# Minibinder mutations against a Lactobacillaceae GTP cyclohydrolase

Target, GTP cyclohydrolase from Lactobacillaceae: MFENNRNRFATYGVIAQIPGELIDQVWSIIDNNLQGIFPLGQTLAFQLTNHNGTISYDYIQDNDVVASFDTDFPSDPGYPDLLLAYDDGENQTILLPDEANNN

Starting binder: LKFKLLIYQNLGAFPEIMKPLKRILRRAYEELSEAVEKGDEKRIERAIREFKRDMENLVRNYPYIEFSIRKTRDKNGNVTLIFRLRRVKQ

Computed backbone of the complex, before any changes:
Amino acid sequence: MFENNRNRFATYGVIAQIPGELIDQVWSIIDNNLQGIFPLGQTLAFQLTNHNGTISYDYIQDNDVVASFDTDFPSDPGYPDLLLAYDDGENQTILLPDEANNN
Amino acid sequence: LKFKLLIYQNLGAFPEIMKPLKRILRRAYEELSEAVEKGDEKRIERAIREFKRDMENLVRNYPYIEFSIRKTRDKNGNVTLIFRLRRVKQ
Repeated sequence: MFENNRNRFATYGVIAQIPGELIDQVWSIIDNNLQGIFPLGQTLAFQLTNHNGTISYDYIQDNDVVASFDTDFPSDPGYPDLLLAYDDGENQTILLPDEANNN
Repeated sequence: LKFKLLIYQNLGAFPEIMKPLKRILRRAYEELSEAVEKGDEKRIERAIREFKRDMENLVRNYPYIEFSIRKTRDKNGNVTLIFRLRRVKQ
């Protein structure tokens, strides 16, 4: 799952709430820091936290933080607390938790 | 018993060691997951020593990169290995 040979997207909900740089950081974590170390399932969860004024990503597996990545990117209270990545076998999408339950 | 490898690092800070780092982390994760599941204490200790040795060898030529490895256990005996990787300012 999440091989970097598929099409990658972000939902309009994600694009509306965070800068593209944060979306790029999620893909970078998947490709460079998770892939080849941990088995990656169909849905990945990333908690965004404010670590002394900058964003940290917590990779969540089975309700536990498994890895934490500090950045230099400024935090903003308007950013979502949680982002999901979903791989349906053809397309890979960054989405908000409330977008995972399509009506 | 369950094993968890908890990783703390700065995003994008270690491009020069990324490939060998991933191989070391994968090996440590796989070996410790199996050893902890089986409750094999000698194998757990050996795997931690090997992980530390592999990391020491990896960072030998990069004095500005530091790591630490710490084992903890919860009340049920589940094992967490806390791995930190950071750049040291000169």

All structures and binding effects described here are predicted, not measured.

## L11Y

Binder Leu11, at the start of the first helix, packs against target Gln25, Ile29 and Thr71 and shares a backbone hydrogen bond with Asp70. How does tyrosine compare?

Result: The calculation strongly disfavors this variant and finds no reliable binding mode. The larger, more polar side chain may suit the site poorly. The starting binder remains the parent sequence, the best design so far.

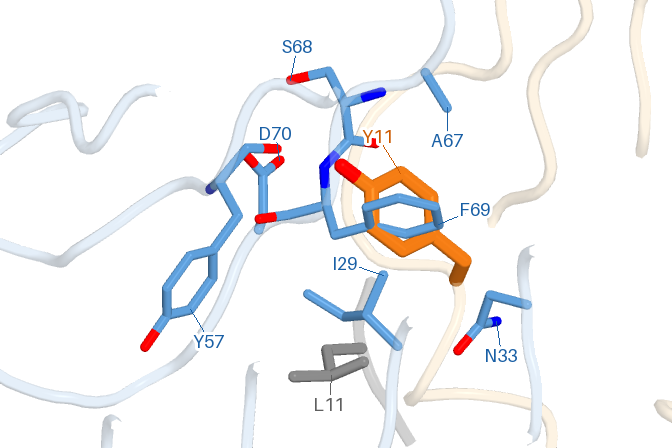
L11Y is overlaid on the parent's pose near target Ile29, Phe69 and Asp70, with old side chains gray, new ones orange and target residues blue. Each close-up shows one of several predicted models, with close polar atoms joined by dashes; the discussion ignores those that don't recur across predictions.

## Y8K + Q9G

In the binder's first strand, Tyr8 rests on target Ser68, while Gln9 touches Phe69 and pairs its backbone with Ser68 and Asp70. What do lysine and glycine do here?

Result: The pair is favored by the calculation and becomes the parent sequence. The binder shifts: Lys8 grazes target Asp70, and the Gly9 backbone hydrogen-bonds to Asn33. Binder Leu5 gains contact with target Phe38, although Ile7 loses its backbone bond to Val66. Lysine may suit the acidic neighbor and glycine may ease the fit, but their contributions cannot be separated.

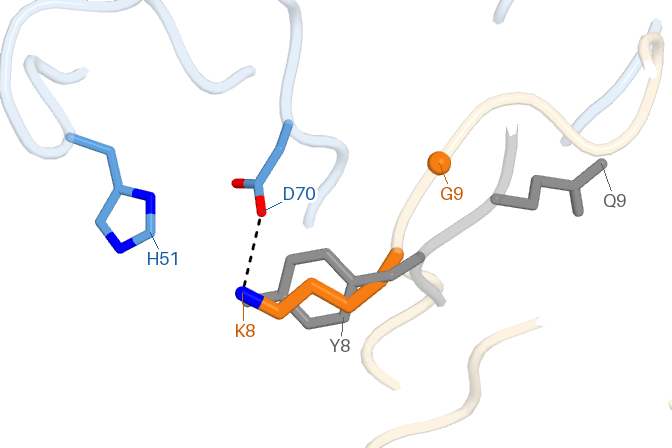
Y8K + Q9G is shown near target His51 and Asp70, with the old binder overlaid on the new pose.

## L6Q + I7L + K8R

Along the same strand, binder Leu6 touches target Ser68, and Lys8 grazes Asp70. Between them, Ile7 packs against target Phe38 and Phe69 and forms a backbone bond with Ser68. How does changing all three fare?

Result: The calculation disfavors the variant, so the parent sequence stays. Gln6 has no lasting contact, Arg8 only brushes target Ser68, and Leu7 keeps the backbone bond but loses both aromatic rings. Binder Leu5 also leaves target Phe38. Reduced hydrophobic packing is the likely cost.

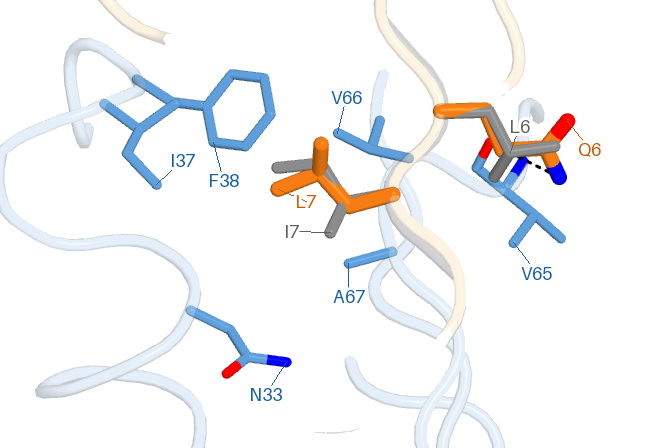
L6Q and I7L appear near target Phe38, Val66 and Ala67, with the old binder overlaid on the new pose.

## L6N + K22R + R26I

Binder Leu6 touches target Ser68. On the first helix, Lys22 hydrogen-bonds to the backbone of target Asp31 and Gln35 and packs against Asn32, Gln35 and Ile37, while Arg26 lies on Gly36 and Ile37. What follows from replacing these three?

Result: Strongly disfavored by the calculation, the variant has no dependable pose and is dropped. Arginine keeps the charge at position 22 but might not reproduce lysine's bonding geometry. Either of the other mutations could also be responsible.

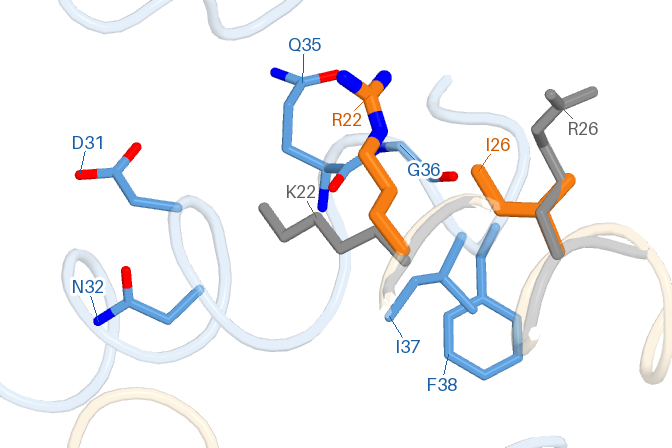
K22R and R26I are overlaid on the parent's pose beside target Asp31, Gln35, Gly36 and Ile37.

## N10P + K52R

Binder Asn10 ends the first strand and lightly touches target Ser28, Asn32 and Asn33. Lys52, in the binder's second helix, has no persistent target contact. What is the effect of proline and arginine?

Result: This pair is heavily disfavored, with no credible complex predicted, and the parent sequence stands. Proline restricts the backbone, but the contacts do not explain the loss or identify which mutation causes it.

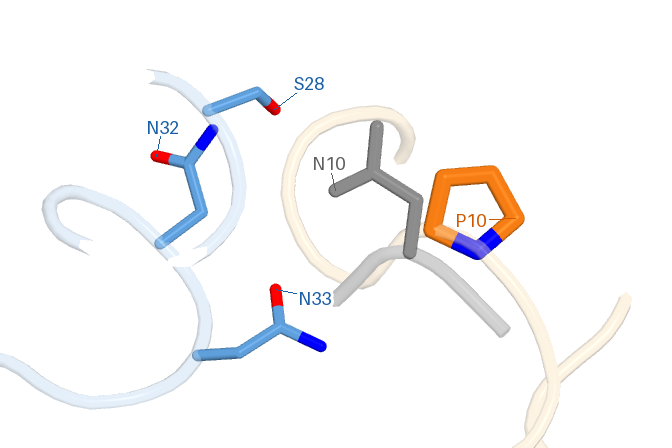
N10P is shown with target Ser28, Asn32 and Asn33.

## P15L

Binder Pro15 sits early in the first helix, without steady contact with the target. How does leucine perform there?

Result: On its own, the mutation is disfavored by the calculation and is not kept. Leu15 reaches target Asn32, but the binder shifts. Its Leu6 and Ile7 regain contacts around target Val66, while Lys4 leaves Val65 and Val66 and Gly9 loses its bond to Asn33. The exchange apparently costs more than it returns in this sequence.

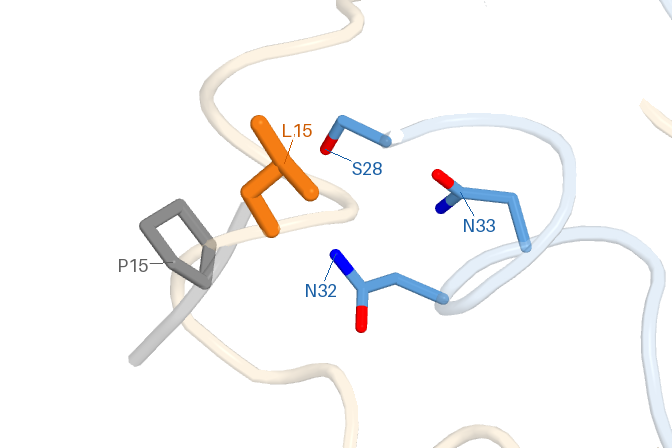
P15L appears near target Ser28, Asn32 and Asn33, with the old binder overlaid on the new pose.

## L5I

Binder Leu5, in the first strand, packs against target Phe38 and shares a backbone bond with Val66. Does its isomer behave differently?

Result: The calculation disfavors isoleucine, leaving the parent sequence unchanged. Ile5 still touches target Phe38, but its backbone bond disappears, as does the bond from binder Gly9 to target Asn33. Branching closer to the backbone may alter how the strand sits.

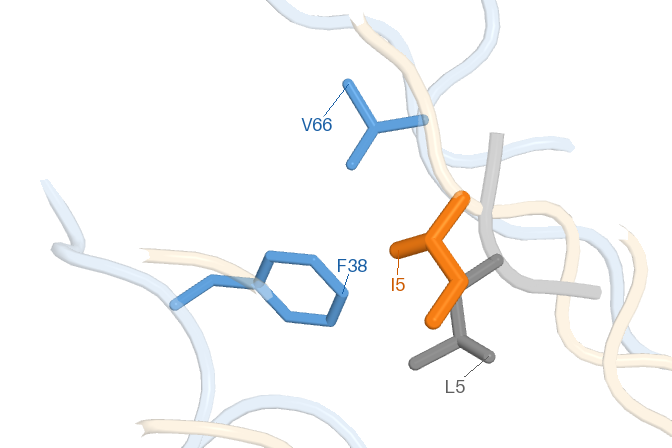
L5I is shown beside target Phe38 and Val66.

## N10P + P15L + M18E

Binder Asn10 grazes target Ser28, Asn32 and Asn33, Pro15 has no stable contact, and Met18, in the first helix, only brushes Asn32. What happens when two earlier mutations are combined with a glutamate?

Result: The combination is favored by the calculation and becomes the parent sequence. Leu15 and Glu18 both pack against target Asn32, and Pro10 grazes Asp70. In the shifted pose, binder Lys4 forms a salt bridge with target Asp64, Ile7 regains its backbone bond to Val66, and Gly9 trades Asn33 for backbone pairing with Ser68 and Asp70.

Better strand pairing may contribute. Since N10P and P15L each appeared in a disfavored variant, their effects seem to depend on context, and no single mutation can take the credit.

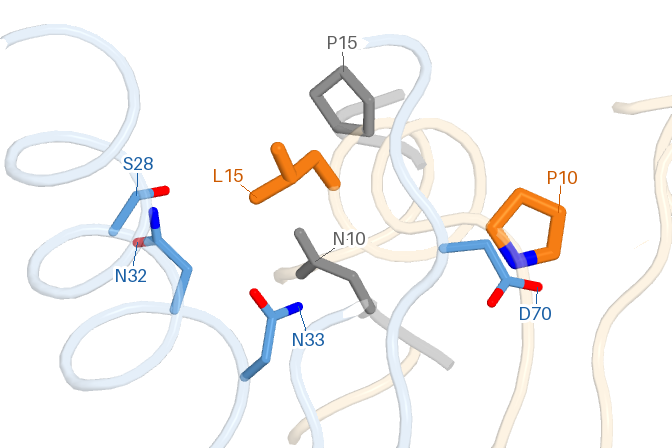
N10P and P15L appear near target Ser28, Asn32, Asn33 and Asp70, with the old binder overlaid on the new pose.

## G9R + L11Y

Binder Gly9 pairs with the backbone of target Ser68 and Asp70. Leu11 also bonds to Asp70 and packs against Ile29, Phe69 and Thr71. How do two larger side chains fare?

Result: The calculation strongly disfavors them, and neither is kept. The backbone bonds survive, Arg9 reaches target Phe69, and Tyr11 adds Gln25 and Ser28. However, binder positions 7, 11 and 14 all lose Phe69, and Leu5 loses Phe38. Disrupted aromatic packing is a plausible cause, and the earlier result for L11Y alone makes tyrosine a suspect.

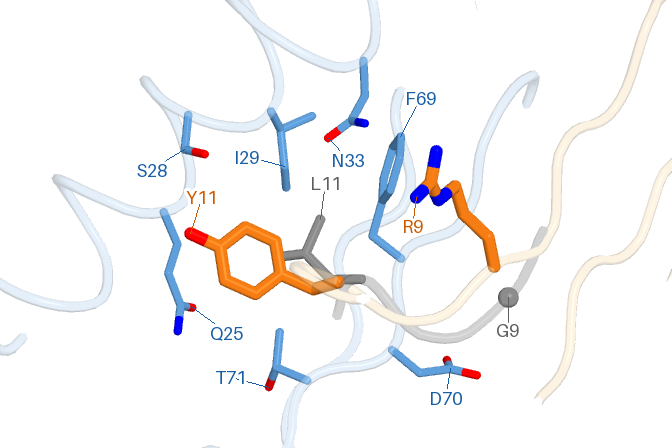
G9R + L11Y is shown among target Gln25, Ser28, Ile29, Phe69 and Thr71.

## L32G

Binder Leu32 lies late in the first helix and makes no sustained target contact. What does removing its side chain do?

Result: Glycine is favored by the calculation, and this variant becomes the parent sequence. Gly32 has no steady contact either, but binder Arg26 now packs against target Gly36, and Tyr29 against Phe38. Although glycine usually destabilizes helices, here it may let the helix settle against the target loop.

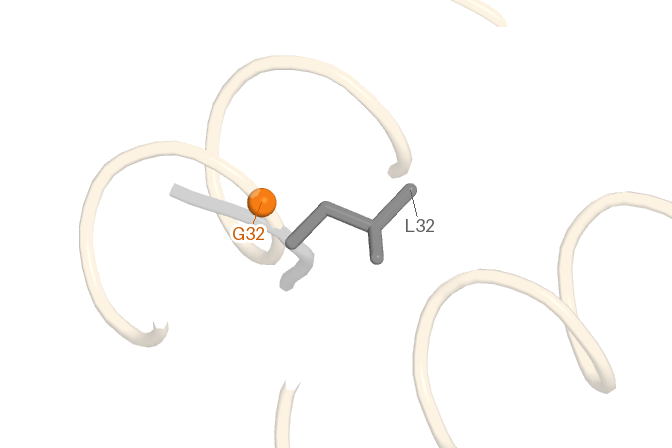
L32G is shown with no target residue close enough to be drawn.

## L5N + L15P

Binder Leu5 contacts target Phe38, and Leu15 contacts Asn32. What comes of placing asparagine at the first site and restoring proline at the second?

Result: The variant is strongly disfavored and yields no trustworthy pose, so both leucines stay. Asparagine is probably a poor partner for the aromatic ring. Proline was tolerated in earlier parents, but it could cost the Asn32 contact here.

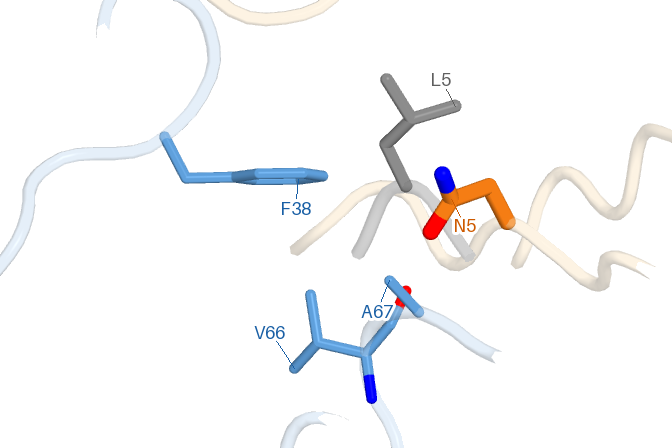
L5N is overlaid on the parent's pose near target Phe38, Val66 and Ala67.

## K22L + R26K

Binder Lys22 bonds to the backbone of target Asp31 and Gln35 and touches Ile37, while Arg26 rests on Gly36. How do leucine and lysine compare?

Result: The calculation strongly disfavors the pair and cannot place the binder with confidence. The parent sequence is retained. Leucine cannot donate side-chain hydrogen bonds to backbone carbonyls, which is a likely cost, although R26K may also contribute.

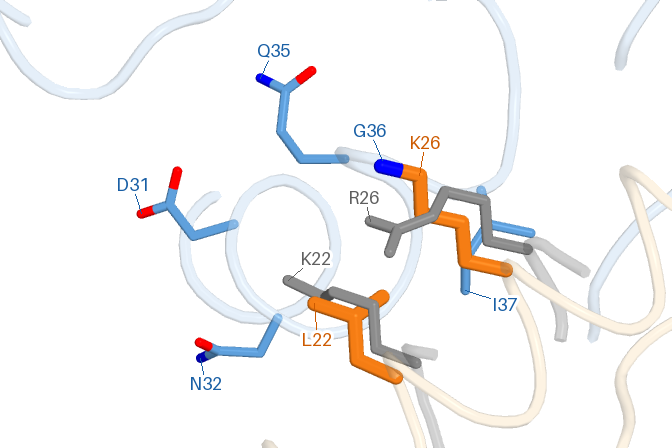
K22L + R26K is shown beside target Asp31, Asn32, Gln35, Gly36 and Ile37.

## F14R

Binder Phe14, in the first helix, packs against target Phe69. What does arginine do in its place?

Result: Arginine is strongly disfavored by the calculation, with no reliable complex, and Phe14 stays. A flexible, charged side chain probably cannot match the fit of phenylalanine at this hydrophobic site.

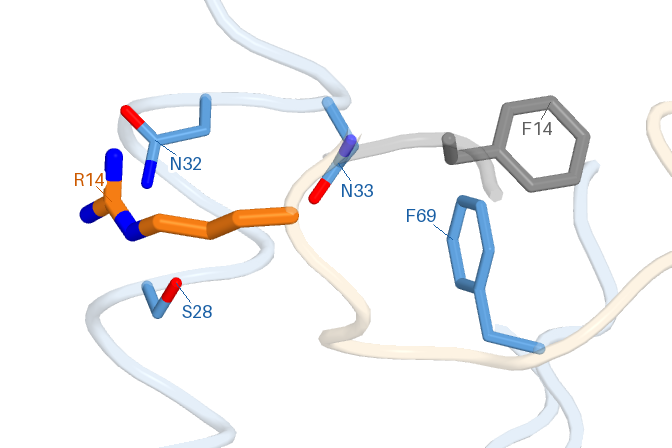
F14R is overlaid on the parent's pose near target Asn32, Asn33 and Phe69.

## L15F

Binder Leu15 lies against Asn32 in the target's helix. How does an aromatic ring fare there?

Result: The calculation disfavors it by a wide margin, so leucine remains. Despite its size, Phe15 only skims target Asn32. The rigid ring may fit poorly, though this small contact change hardly explains so large a loss.

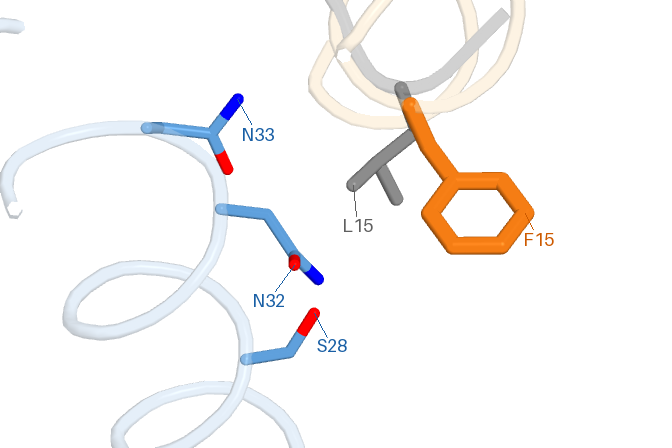
L15F is shown with target Ser28, Asn32 and Asn33.

## Y29R

Binder Tyr29, in the first helix, covers target Phe38 and Pro39. What changes with arginine?

Result: The calculation is essentially neutral, and the parent sequence keeps its tyrosine. Arg29 gives up target Pro39 but packs against Ile37 and Phe38 and hydrogen-bonds to the Ile37 backbone. The gains and losses appear to balance.

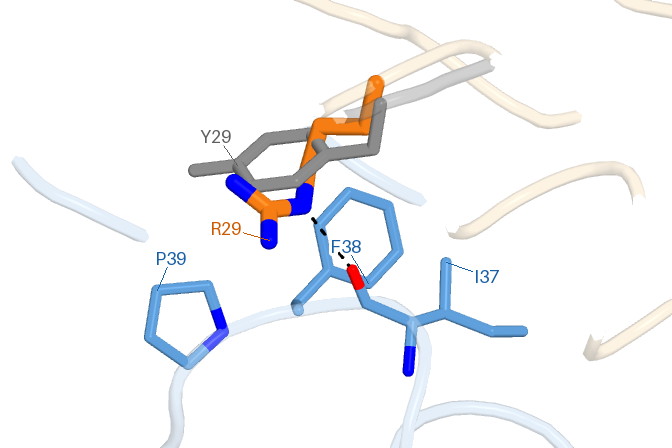
Y29R is shown beside target Ile37, Phe38 and Pro39.

## F14W

Binder Phe14 meets the ring of target Phe69. How does a larger aromatic side chain perform?

Result: Tryptophan is strongly disfavored by the calculation, gives no convincing pose and is not kept. Together with F14R, this suggests that the site needs phenylalanine's size and shape as well as its hydrophobicity.

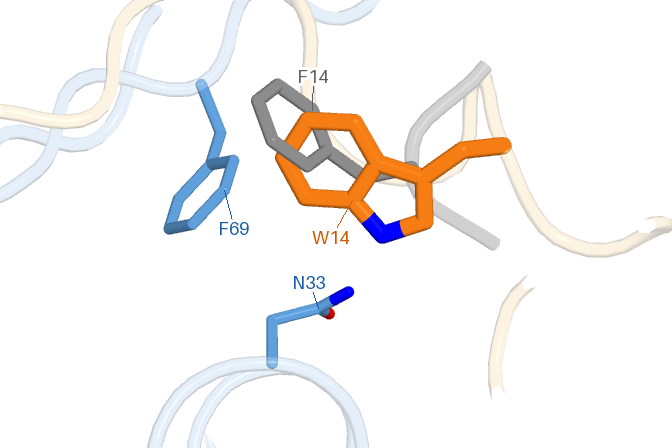
F14W is overlaid on the parent's pose near target Asn33 and Phe69.

## What this target wants from a binder

The best design carries Y8K + Q9G + N10P + P15L + M18E + L32G. The calculation strongly favors it over the starting binder and predicts its interface with confidence.

Final binder: LKFKLLIKGPLGAFLEIEKPLKRILRRAYEEGSEAVEKGDEKRIERAIREFKRDMENLVRNYPYIEFSIRKTRDKNGNVTLIFRLRRVKQ

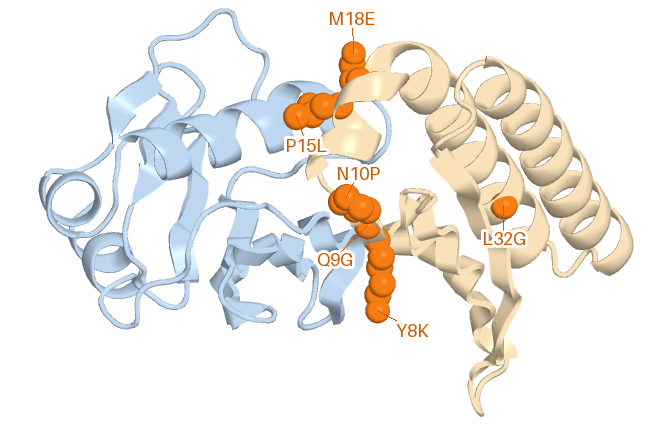
The final complex is shown with the target pale blue, the binder pale orange and side chains that differ from the start as orange spheres.

The predictions favor a binder strand that pairs with the target's backbone at Val66, Ser68 and Asp70, using binder Ile7, Gly9 and the adjoining Leu11. Alongside it, binder Lys4 complements target Asp64, and Leu6 covers Val65 and Val66.

They also favor hydrophobic side chains of particular shapes around target Phe38 and Phe69. Binder Leu5 meets the first ring, Leu11 and Phe14 meet the second, and Ile7 touches both. Avoid isoleucine at position 5, tyrosine at 11, and arginine or tryptophan at 14.

On the binder's helix, Leu15 and Glu18 are favored against target Asn32 in combination with Pro10, whereas phenylalanine at 15 is not. Binder Lys22 supplies hydrogen bonds to the target's backbone, while Leu25 and Arg26 cover target Ile37 and Gly36. Lys22 and Arg26 are best retained, though they were only changed together. Binder position 29 accepts tyrosine or arginine, and glycine is favored over leucine at 32, away from direct contact.

Above all, the predictions favor preserving strand pairing and aromatic packing together, since a new contact at one position often comes with losses elsewhere.